# Mutations in a minibinder against an HTH arsR-type protein

The target is an HTH arsR-type domain-containing protein from Pseudomonadota. ArsR-type proteins are typically DNA-binding transcription regulators.

Target sequence: MATKKPTPSAAKAKPVAKKSAAVKKPAAKKTPAKSVKASPNDAQKGSDLDEMFDLAAETFRVMSAPMRLKIINCLCTEEKNVGQLLEEIDTTQPNMSQHLNTLFKSKILGRRREGVQIYYRIINERVVTLCRAVCTQIAIDSDIAHE

The binder is a 79-residue minibinder.

Starting design: NPGLEPVNRRRGRRIARRIMRMLTGDEALIERVLEEFDRQFDEMLRRTGGEERGEITPNELFPVSMSMLDYYDYLVANQ

Computed backbone of the complex, before any changes:
């Protein structure tokens, strides 16, 4: 898996973003810094955009399973353990655990141990926002089915 | 065009309650959240000029519903 993905630079290339600080640099001052040609900043900015879309696509891929959307919905307001999730979602424990692990490894969920139980919680709030937006639109559209 | 069909408060509230029931079975909490829905619906009526007809579009109902959900999160966080 993705170790070749320079994910580590999640730590980031913040310094890289700092380089784009040269962007606000009032090159307007007078700098001949009228970037004479495609500067390194232009190449770096293009690479940063590509990485952003790659990460976004991976997030959507992880969200693209109905079971995982149900889990996110169940966890949106409070943490829950596997037993509690199985009370709300009709599936088997092995299937639930597989999906929970997928969401955990993708950093959408965090988890903590309490005694012999493991509780999962949402740590990526944007995923909740995305799920709610889509489900809200679907609810609006389907209620028109009152016909 | 479904995205432009008028939605009055009664229909909008029905949709909002259905959304809330996907999140919680606490009916008292749902009614508190629906009070915020009503306020946001009225604000959207004023912003869009729908006050005389009492109607907004489904596209306008979407942000009203999302604002309602933000309020729900606020209430839950302050339990």
């Amino acid at each position: 898996m993705a170790t070749k993905k320079p994910t580590p630079s999640a730590a980031k290339a913040k310094p890289v973003a700092k380089k784009s600080a040269a962007v606000k640099k009032p090159a307007a001052k007078k700098t001949p810094a009228k970037s004479v040609k495609a500067s390194p900043n232009d190449a770096q900015k293009g690479s940063d955009l590509d990485e952003m879309f790659d990460l976004a696509a991976e997030t959507f891929r992880v969200m693209s399973a109905p079971m995982r959307l149900k889990i996110i919905n169940c966890l949106c307001t409070e943490e829950k353990n596997v037993g509690q999730l199985l009370e709300e979602i009709d599936t088997t424990q092995p299937n639930m655990s597989q999906h929970l692990n997928t969401l955990f490894k993708s950093k959408i969920l965090g988890r903590r141990r309490e005694g012999v139980q493991i509780y999962y919680r949402i740590i990526n709030e944007r995923v909740v926002t995305l799920c709610r937006a889509v489900c809200t639109q679907i609810a609006i559209d389907s209620d028109i089915a009152h016909e | 065009n479904p995205g432009l069909e008028p939605v009055n408060r009664r229909r909008g509230r029905r949709i909002a309650r259905r959304i809330m029931r996907m999140l919680t079975g606490d009916e008292a909490l749902i009614e508190r959240v629906l009070e915020e829905f009503d306020r946001q619906f009225d604000e959207m009526l004023r912003r869009t000029g729908g006050e005389e007809r009492g109607e907004i579009t489904p596209n306008e109902l979407f942000p009203v519903s999302m604002s309602m959900l933000d309020y729900y999160d606020y209430l839950v966080a302050n339990q």

In its predicted pose, the starting design lays its first and third helices against the target, mostly on helical residues between T129 and I144. On the binder's first helix, R14 forms a salt bridge with the target's D143, I15 and I19 rest on a patch that includes A139, and the backbone of M22 hydrogen-bonds to N73. On its third helix, F62 nestles among A133, T136, Q137 and I140, with L61 also touching I140. Further along, M66 covers R132, A133 and T136, L69 lies on R132, Y72 meets T77, and D73 forms a salt bridge with R132.

Everything here, poses and outcomes alike, is computed from predicted structures and judged at the interface; nothing has been measured. Each variant is compared with the running best, which at first is the starting design.

## F to K at position 62, M to P at position 66

Q: Both mutations fall on the binder's third helix. How does the variant compare?

A: It shows a large predicted loss, so the running best stays. F62 and M66 had covered the target's A133 and T136 together, but the variant has no reliable pose to show what replaces them. Lysine's charge probably suits the greasy part of this patch poorly, though the two mutations can't be separated.

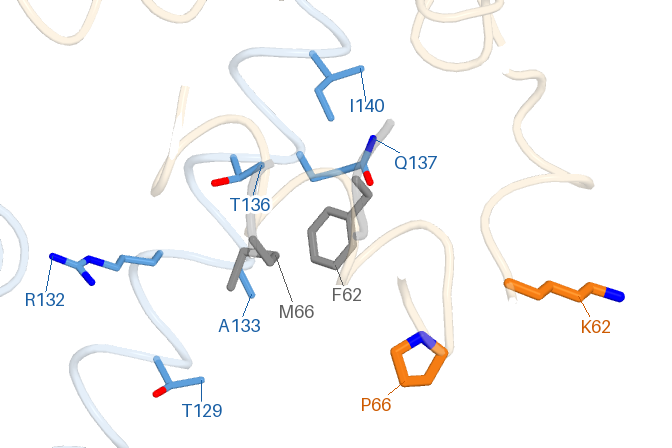
F to K at position 62 and M to P at position 66, near the target's R132, A133, T136 and I140; old side chains are gray, new ones orange and target residues blue. The close-ups each come from a single predicted structure, whose polar contacts are dashed; a bond that most other predictions lack is treated as absent in the text.

## R to K at position 14, F to V at position 62, L to D at position 69

Q: One mutation is on the first helix and two are on the third. What happens to predicted binding?

A: Computed binding goes down sharply, and none of the three is kept. R14 had paired with the target's D143, F62 had filled the patch around T136 and I140, and L69 had lain on R132. The new contacts can't be read with any trust. Valine's smaller size may leave part of F62's patch uncovered, but no single mutation can be blamed.

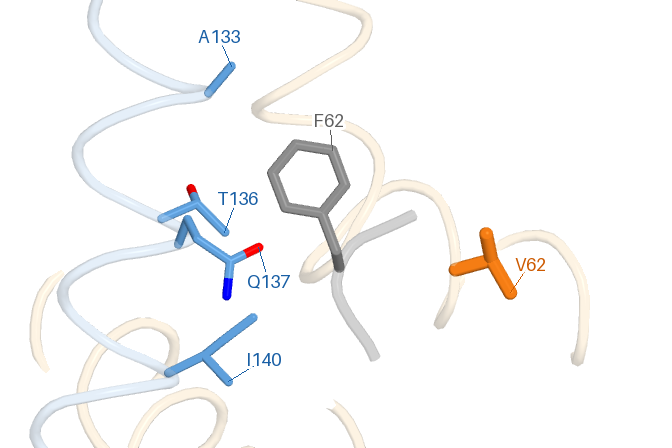
F to V at position 62, with the target's A133, T136, Q137 and I140.

## L to Y at position 69

Q: Here a single third-helix residue changes. Is the variant better or worse?

A: It is expected to be a stronger binder, by a plain margin, and becomes the running best. L69 only rested on the target's R132; Y69 keeps that contact and adds a hydrogen bond to T136. Tyrosine probably helps because it pairs a broad ring with a polar group.

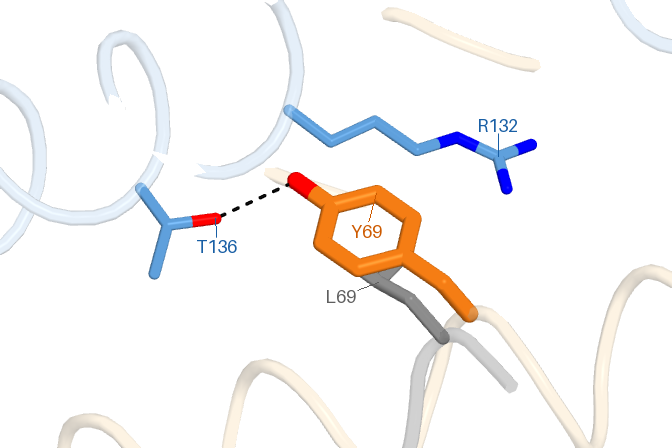
L to Y at position 69, with the target's R132 and T136.

## M to I at position 66

Q: One greasy side chain replaces another, with Y69 in place. Does it matter?

A: Yes, the predicted effect is negative, and M66 stays. Methionine touched the target's R132, A133 and T136, while isoleucine keeps only T136. The likely reason is reach: isoleucine is the shorter side chain.

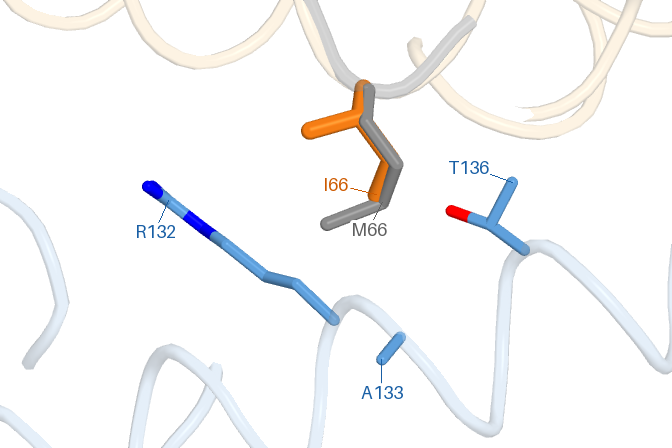
M to I at position 66, with the target's R132, A133 and T136.

## L to D at position 23, S to K at position 65

Q: One mutation is in a loop, the other on the third helix, and both bring in charge. What follows?

A: A large predicted loss follows, and neither is carried forward. Both original residues made only light contact, L23 with the target's N73 and C76, S65 with T136 and I140. The variant's pose is too uncertain to show new contacts. Introducing charge at these edges may be costly, but the pair doesn't reveal which change matters.

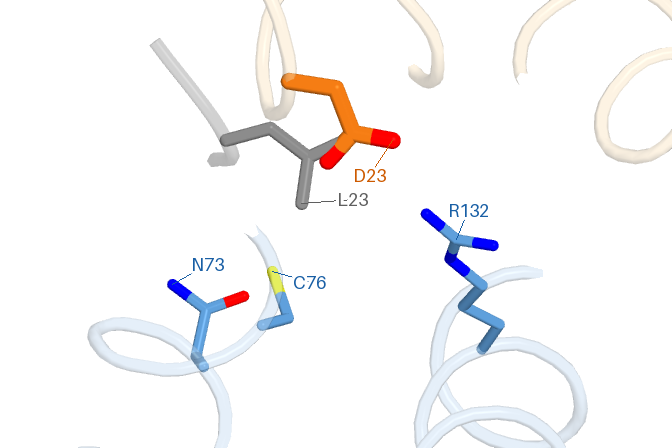
L to D at position 23, with the target's N73, C76 and R132.

## D to E at position 73

Q: The negative charge stays and the side chain grows slightly. Is that harmless?

A: Not according to the model: the variant is expected to be a weaker binder, and D73 remains. E73 keeps the salt bridge with the target's R132 and even gains contact with T77, so the listed contacts don't explain the loss. The longer side chain may simply fit less well.

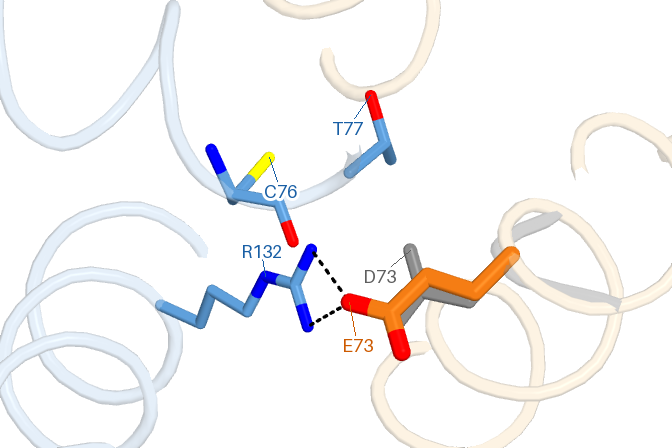
D to E at position 73, with the target's C76, T77 and R132.

## R to S at position 14, F to L at position 62, Y to D at position 69

Q: Three interface residues change at once. Where does computed binding go?

A: Far down, leaving the running best unchanged. At stake were R14's salt bridge with the target's D143, F62's contacts around T136, and Y69's hold on R132 and T136. No dependable pose shows what became of them. Serine lacks the charge to pair with D143, which may be part of the cost.

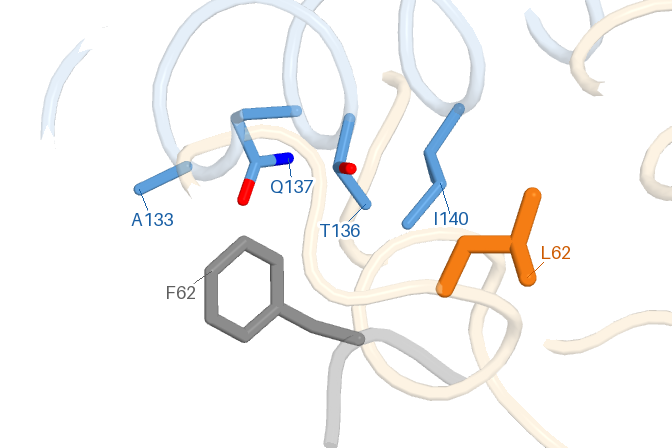
F to L at position 62, with the target's A133, T136, Q137 and I140.

## F to M at position 62, S to E at position 65, M to R at position 66

Q: These mutations cluster on the third helix. Can the interface absorb them?

A: The prediction is a heavy loss, and all three are dropped. M62 still touches the target's T136, Q137 and I140 but no longer A133, and E65 reaches T136. R66 has no lasting contact, whereas M66 had three. Elsewhere, R11 loses a hydrogen bond to the backbone of D143 and P58 leaves I144. Arginine's positive charge near the target's R132 is a plausible problem, though not an isolated one.

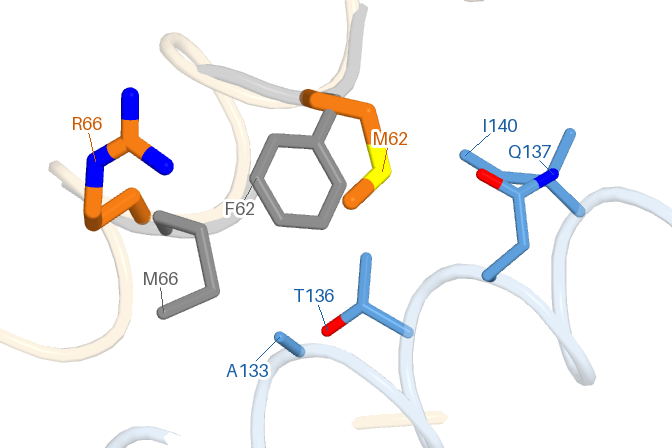
F to M at position 62 and M to R at position 66, with the target's A133, T136, Q137 and I140.

## G to Q at position 3, M to F at position 22, L to G at position 61

Q: The mutations are spread over a loop, the first helix and the third. What is the result?

A: The predicted effect is strongly negative, and the running best holds. G3 only grazed the target's I144, M22 used its backbone to hydrogen-bond N73, and L61 rested on I140. New contacts can't be assigned. Glycine has no side chain to cover I140, a likely but unproven contributor.

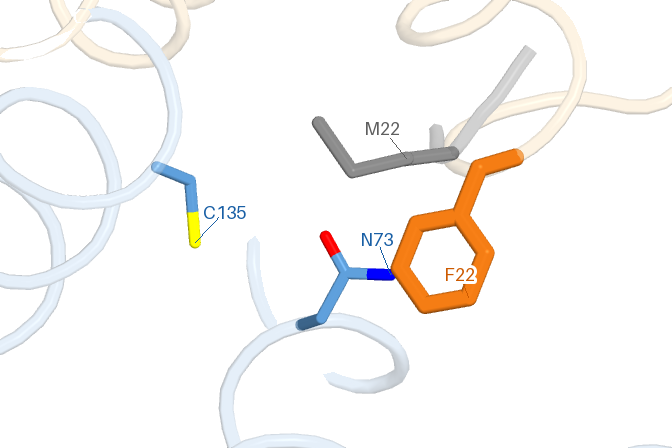
M to F at position 22, with the target's N73 and C135.

## Y to N at position 69, V to Q at position 76

Q: Two third-helix residues become amides. Does the variant hold up?

A: It doesn't; computed binding falls a long way, and both originals stay. Y69 had met the target's R132 and T136, and V76 had touched T77, but the new placement is unreliable. Losing the aromatic ring at 69 may hurt, although the change at 76 could matter as much.

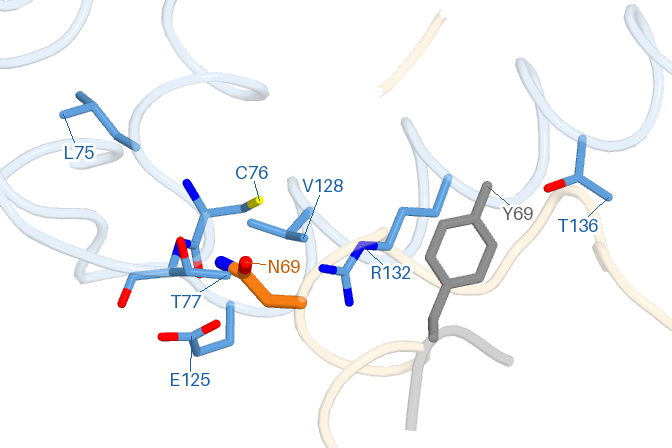
Y to N at position 69, with target residues including T77, R132 and T136.

## I to W at position 15, P to M at position 58, Y to D at position 69

Q: How does this triple variant fare?

A: It is expected to be a much weaker binder, so nothing is carried forward. I15 had rested on the target's A139, I140 and D143, P58 on I144, and Y69 on R132 and T136. The prediction settles on no trustworthy replacement. Tryptophan may be too bulky for I15's place, but three changes are entangled.

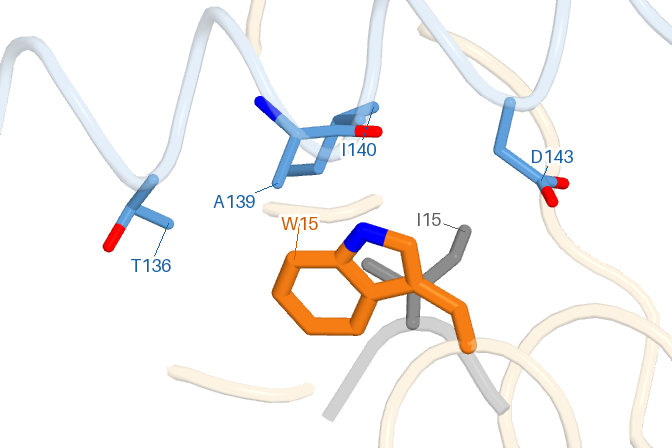
I to W at position 15, with the target's T136, A139, I140 and D143.

## I to Y at position 15, P to A at position 58, Y to R at position 69

Q: The same three positions take different residues. Is the outcome different?

A: No, this is another large predicted loss, and the running best stands. The same original contacts are at risk, again without a credible new pose. Arginine at 69 would bring positive charge near the target's R132, which probably doesn't help, yet its share can't be isolated.

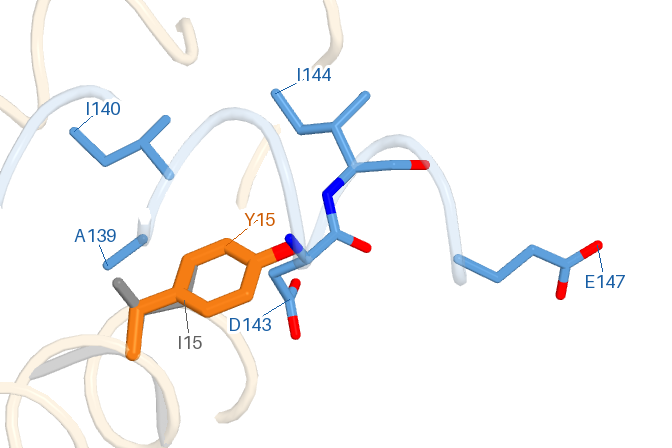
I to Y at position 15, with target residues including A139, I140, D143 and I144.

## Y to W at position 69

Q: One aromatic residue replaces another, alone. Will it do as well?

A: Computed binding goes down, and Y69 stays. W69 retains both the contact with the target's R132 and the hydrogen bond to T136, but the backbone hydrogen bond from M22 to N73 disappears. Tryptophan's extra bulk may disturb the fit.

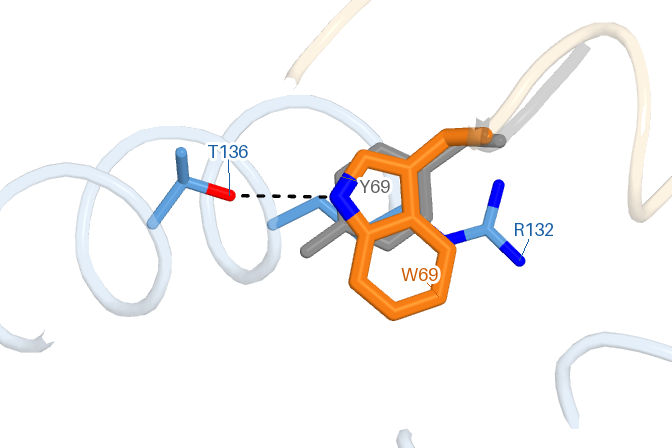
Y to W at position 69, with the target's R132 and T136.

## R to Y at position 14, I to Y at position 19, M to D at position 66

Q: Two tyrosines enter the first helix and an aspartate the third. What does the prediction say?

A: It says the variant is far weaker, and the mutations are discarded. R14 had paired with the target's D143, I19 had touched T136 and A139, and M66 had covered R132, A133 and T136. Their replacements have no believable placement. Tyrosine can't supply R14's positive charge, one possible reason among several.

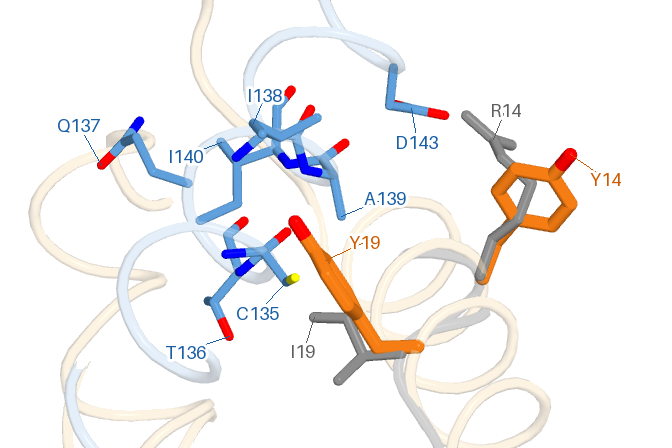
R to Y at position 14 and I to Y at position 19, with target residues including T136, A139, I140 and D143.

## I to M at position 15

Q: A single greasy swap on the first helix: gain or loss?

A: A predicted loss, so I15 remains. M15 still touches the target's A139 and I140 but not D143, and R11 no longer rests on I144. Methionine's more flexible side chain may hold this spot less firmly.

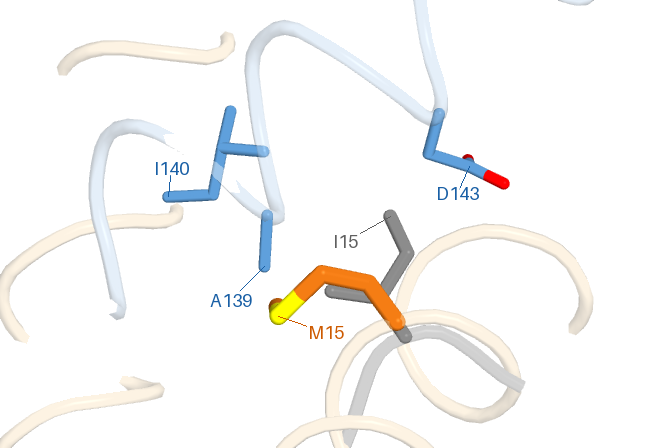
I to M at position 15, with the target's A139, I140 and D143.

## M to K at position 22, M to F at position 66

Q: Two methionines are replaced, one on each contacting helix. What changes?

A: The binder shifts, and the predicted effect is negative; neither mutation is kept. K22 has no steady contact, so the backbone hydrogen bond to the target's N73 is gone. F66 touches T129 and A133 in place of R132, A133 and T136. New contacts, including a hydrogen bond from S65 to T136, don't make up the difference. Phenylalanine's rigid ring may need a different fit, but the two mutations aren't separated.

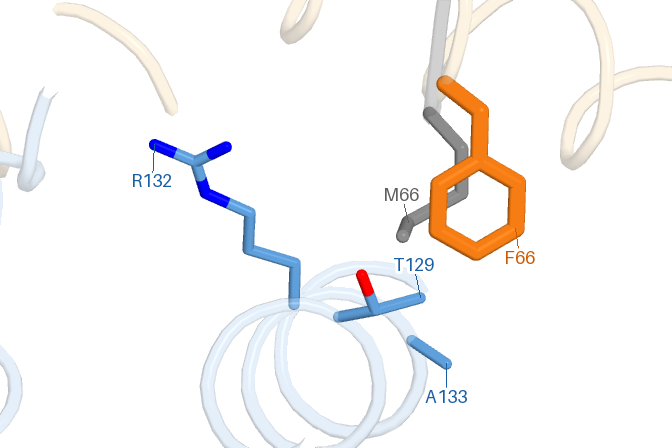
M to F at position 66, with the target's T129, R132 and A133.

## A to Q at position 16, P to Y at position 58

Q: One mutation is on the first helix, the other on the third. Is the variant an improvement?

A: Yes, it is a plain predicted gain, and both mutations join the running best. P58 touched only the target's I144; Y58 touches I140 and I144 and hydrogen-bonds D143, although R11 leaves I144. Position 16 has no steady contact before or after. Tyrosine's mix of ring and polar group is the likelier help, but 16 wasn't tested separately.

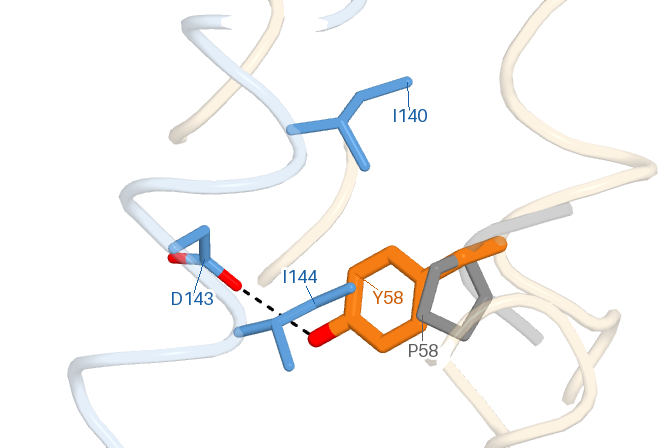
P to Y at position 58, with the target's I140, D143 and I144.

## L to P at position 23, N to D at position 59, Y to F at position 72

Q: A loop residue and two third-helix residues change. How does the variant rank?

A: Above the running best: it is expected to be a stronger binder, and all three mutations are kept. P23 lightly touches the target's N73, C76 and T77, where L23 grazed only N73. D59, like N59, makes no steady contact, and F72 stays on T77 as Y72 did. Meanwhile I15 loses A139 and I140, so the contacts don't clearly account for the gain.

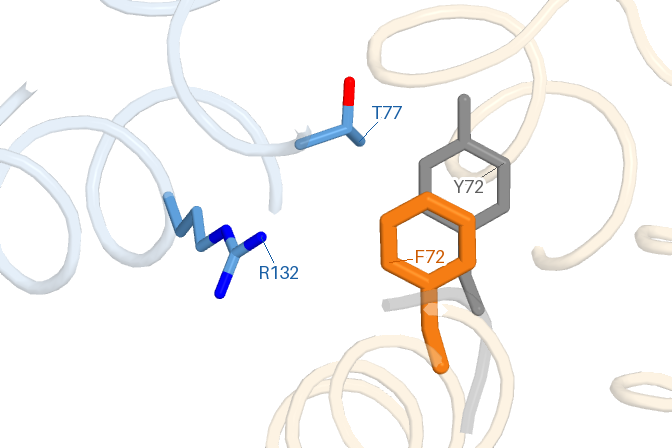
Y to F at position 72, with the target's T77 and R132.

## P to K at position 2, Y to Q at position 69, F to L at position 72

Q: Does this triple variant improve on the running best?

A: It doesn't; computed binding drops steeply, and the running best is unchanged. P2 had rested on the target's I144, Y69 on R132 and T136, and F72 on T77. No firm pose shows the new arrangement. Two aromatic rings are lost together, which may weaken the contact surface, but the blame can't be divided.

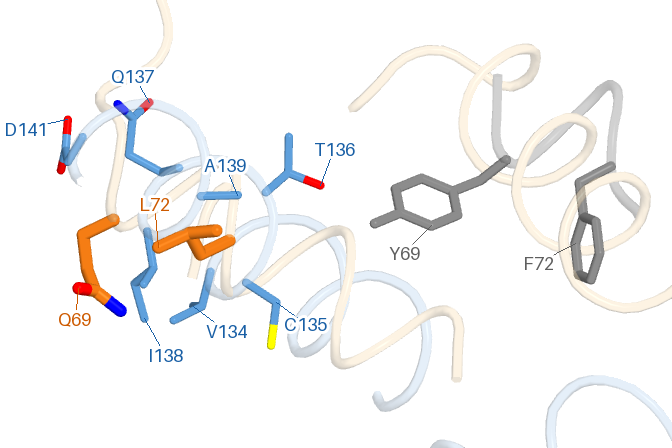
Y to Q at position 69 and F to L at position 72, with target residues including T136, Q137 and A139.

## The final design

The overall best carries Q16, P23, Y58, D59, Y69 and F72, and is predicted to bind far better than the starting design.

Final design: NPGLEPVNRRRGRRIQRRIMRMPTGDEALIERVLEEFDRQFDEMLRRTGGEERGEITYDELFPVSMSMYDYFDYLVANQ

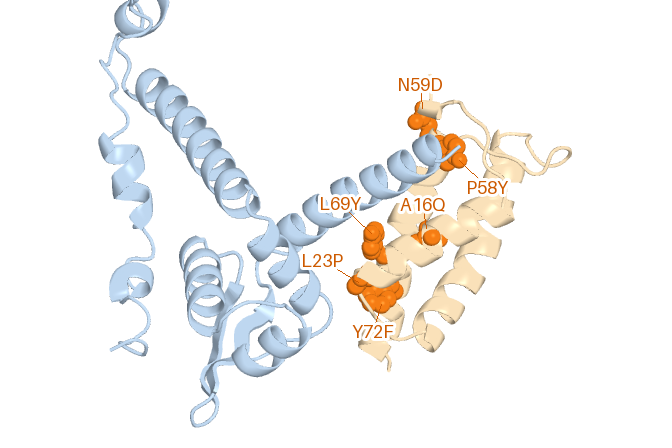
The whole final complex, with the target pale blue, the binder pale orange and the side chains that differ from the start as orange spheres.

## What this target wants from a binder

The predictions favor a mostly greasy and aromatic surface, fastened by a few polar contacts.

At the center, F62 covers the target's A133, T136, Q137 and I140. Lysine, valine, leucine and methionine all came with large predicted losses there, though always alongside other mutations. M66 is favored beside it: isoleucine alone was worse, and proline, arginine, aspartate and phenylalanine failed in combinations.

Position 69 wants tyrosine, for the target's R132 and T136. It beat leucine and tryptophan in single swaps, while aspartate, asparagine, arginine and glutamine lost in company. Tyrosine at 58, reaching I140, I144 and D143, also looks favorable, but it arrived with Q16.

For charge, D73 suits the target's R132, and the longer glutamate was worse. In the final pose, R11 makes the salt bridge with D143. Replacing R14 always accompanied a large loss, so keeping it is prudent, though never tested alone.

I15 is preferred over methionine, and tyrosine or tryptophan there fared badly in combinations. I19, L61 and V76 are best left greasy, on thinner evidence. F72 belongs to a winning set, without separate proof.

Above all, avoid charged or shrunken side chains in the greasy center, and don't assume that keeping a contact keeps the predicted binding.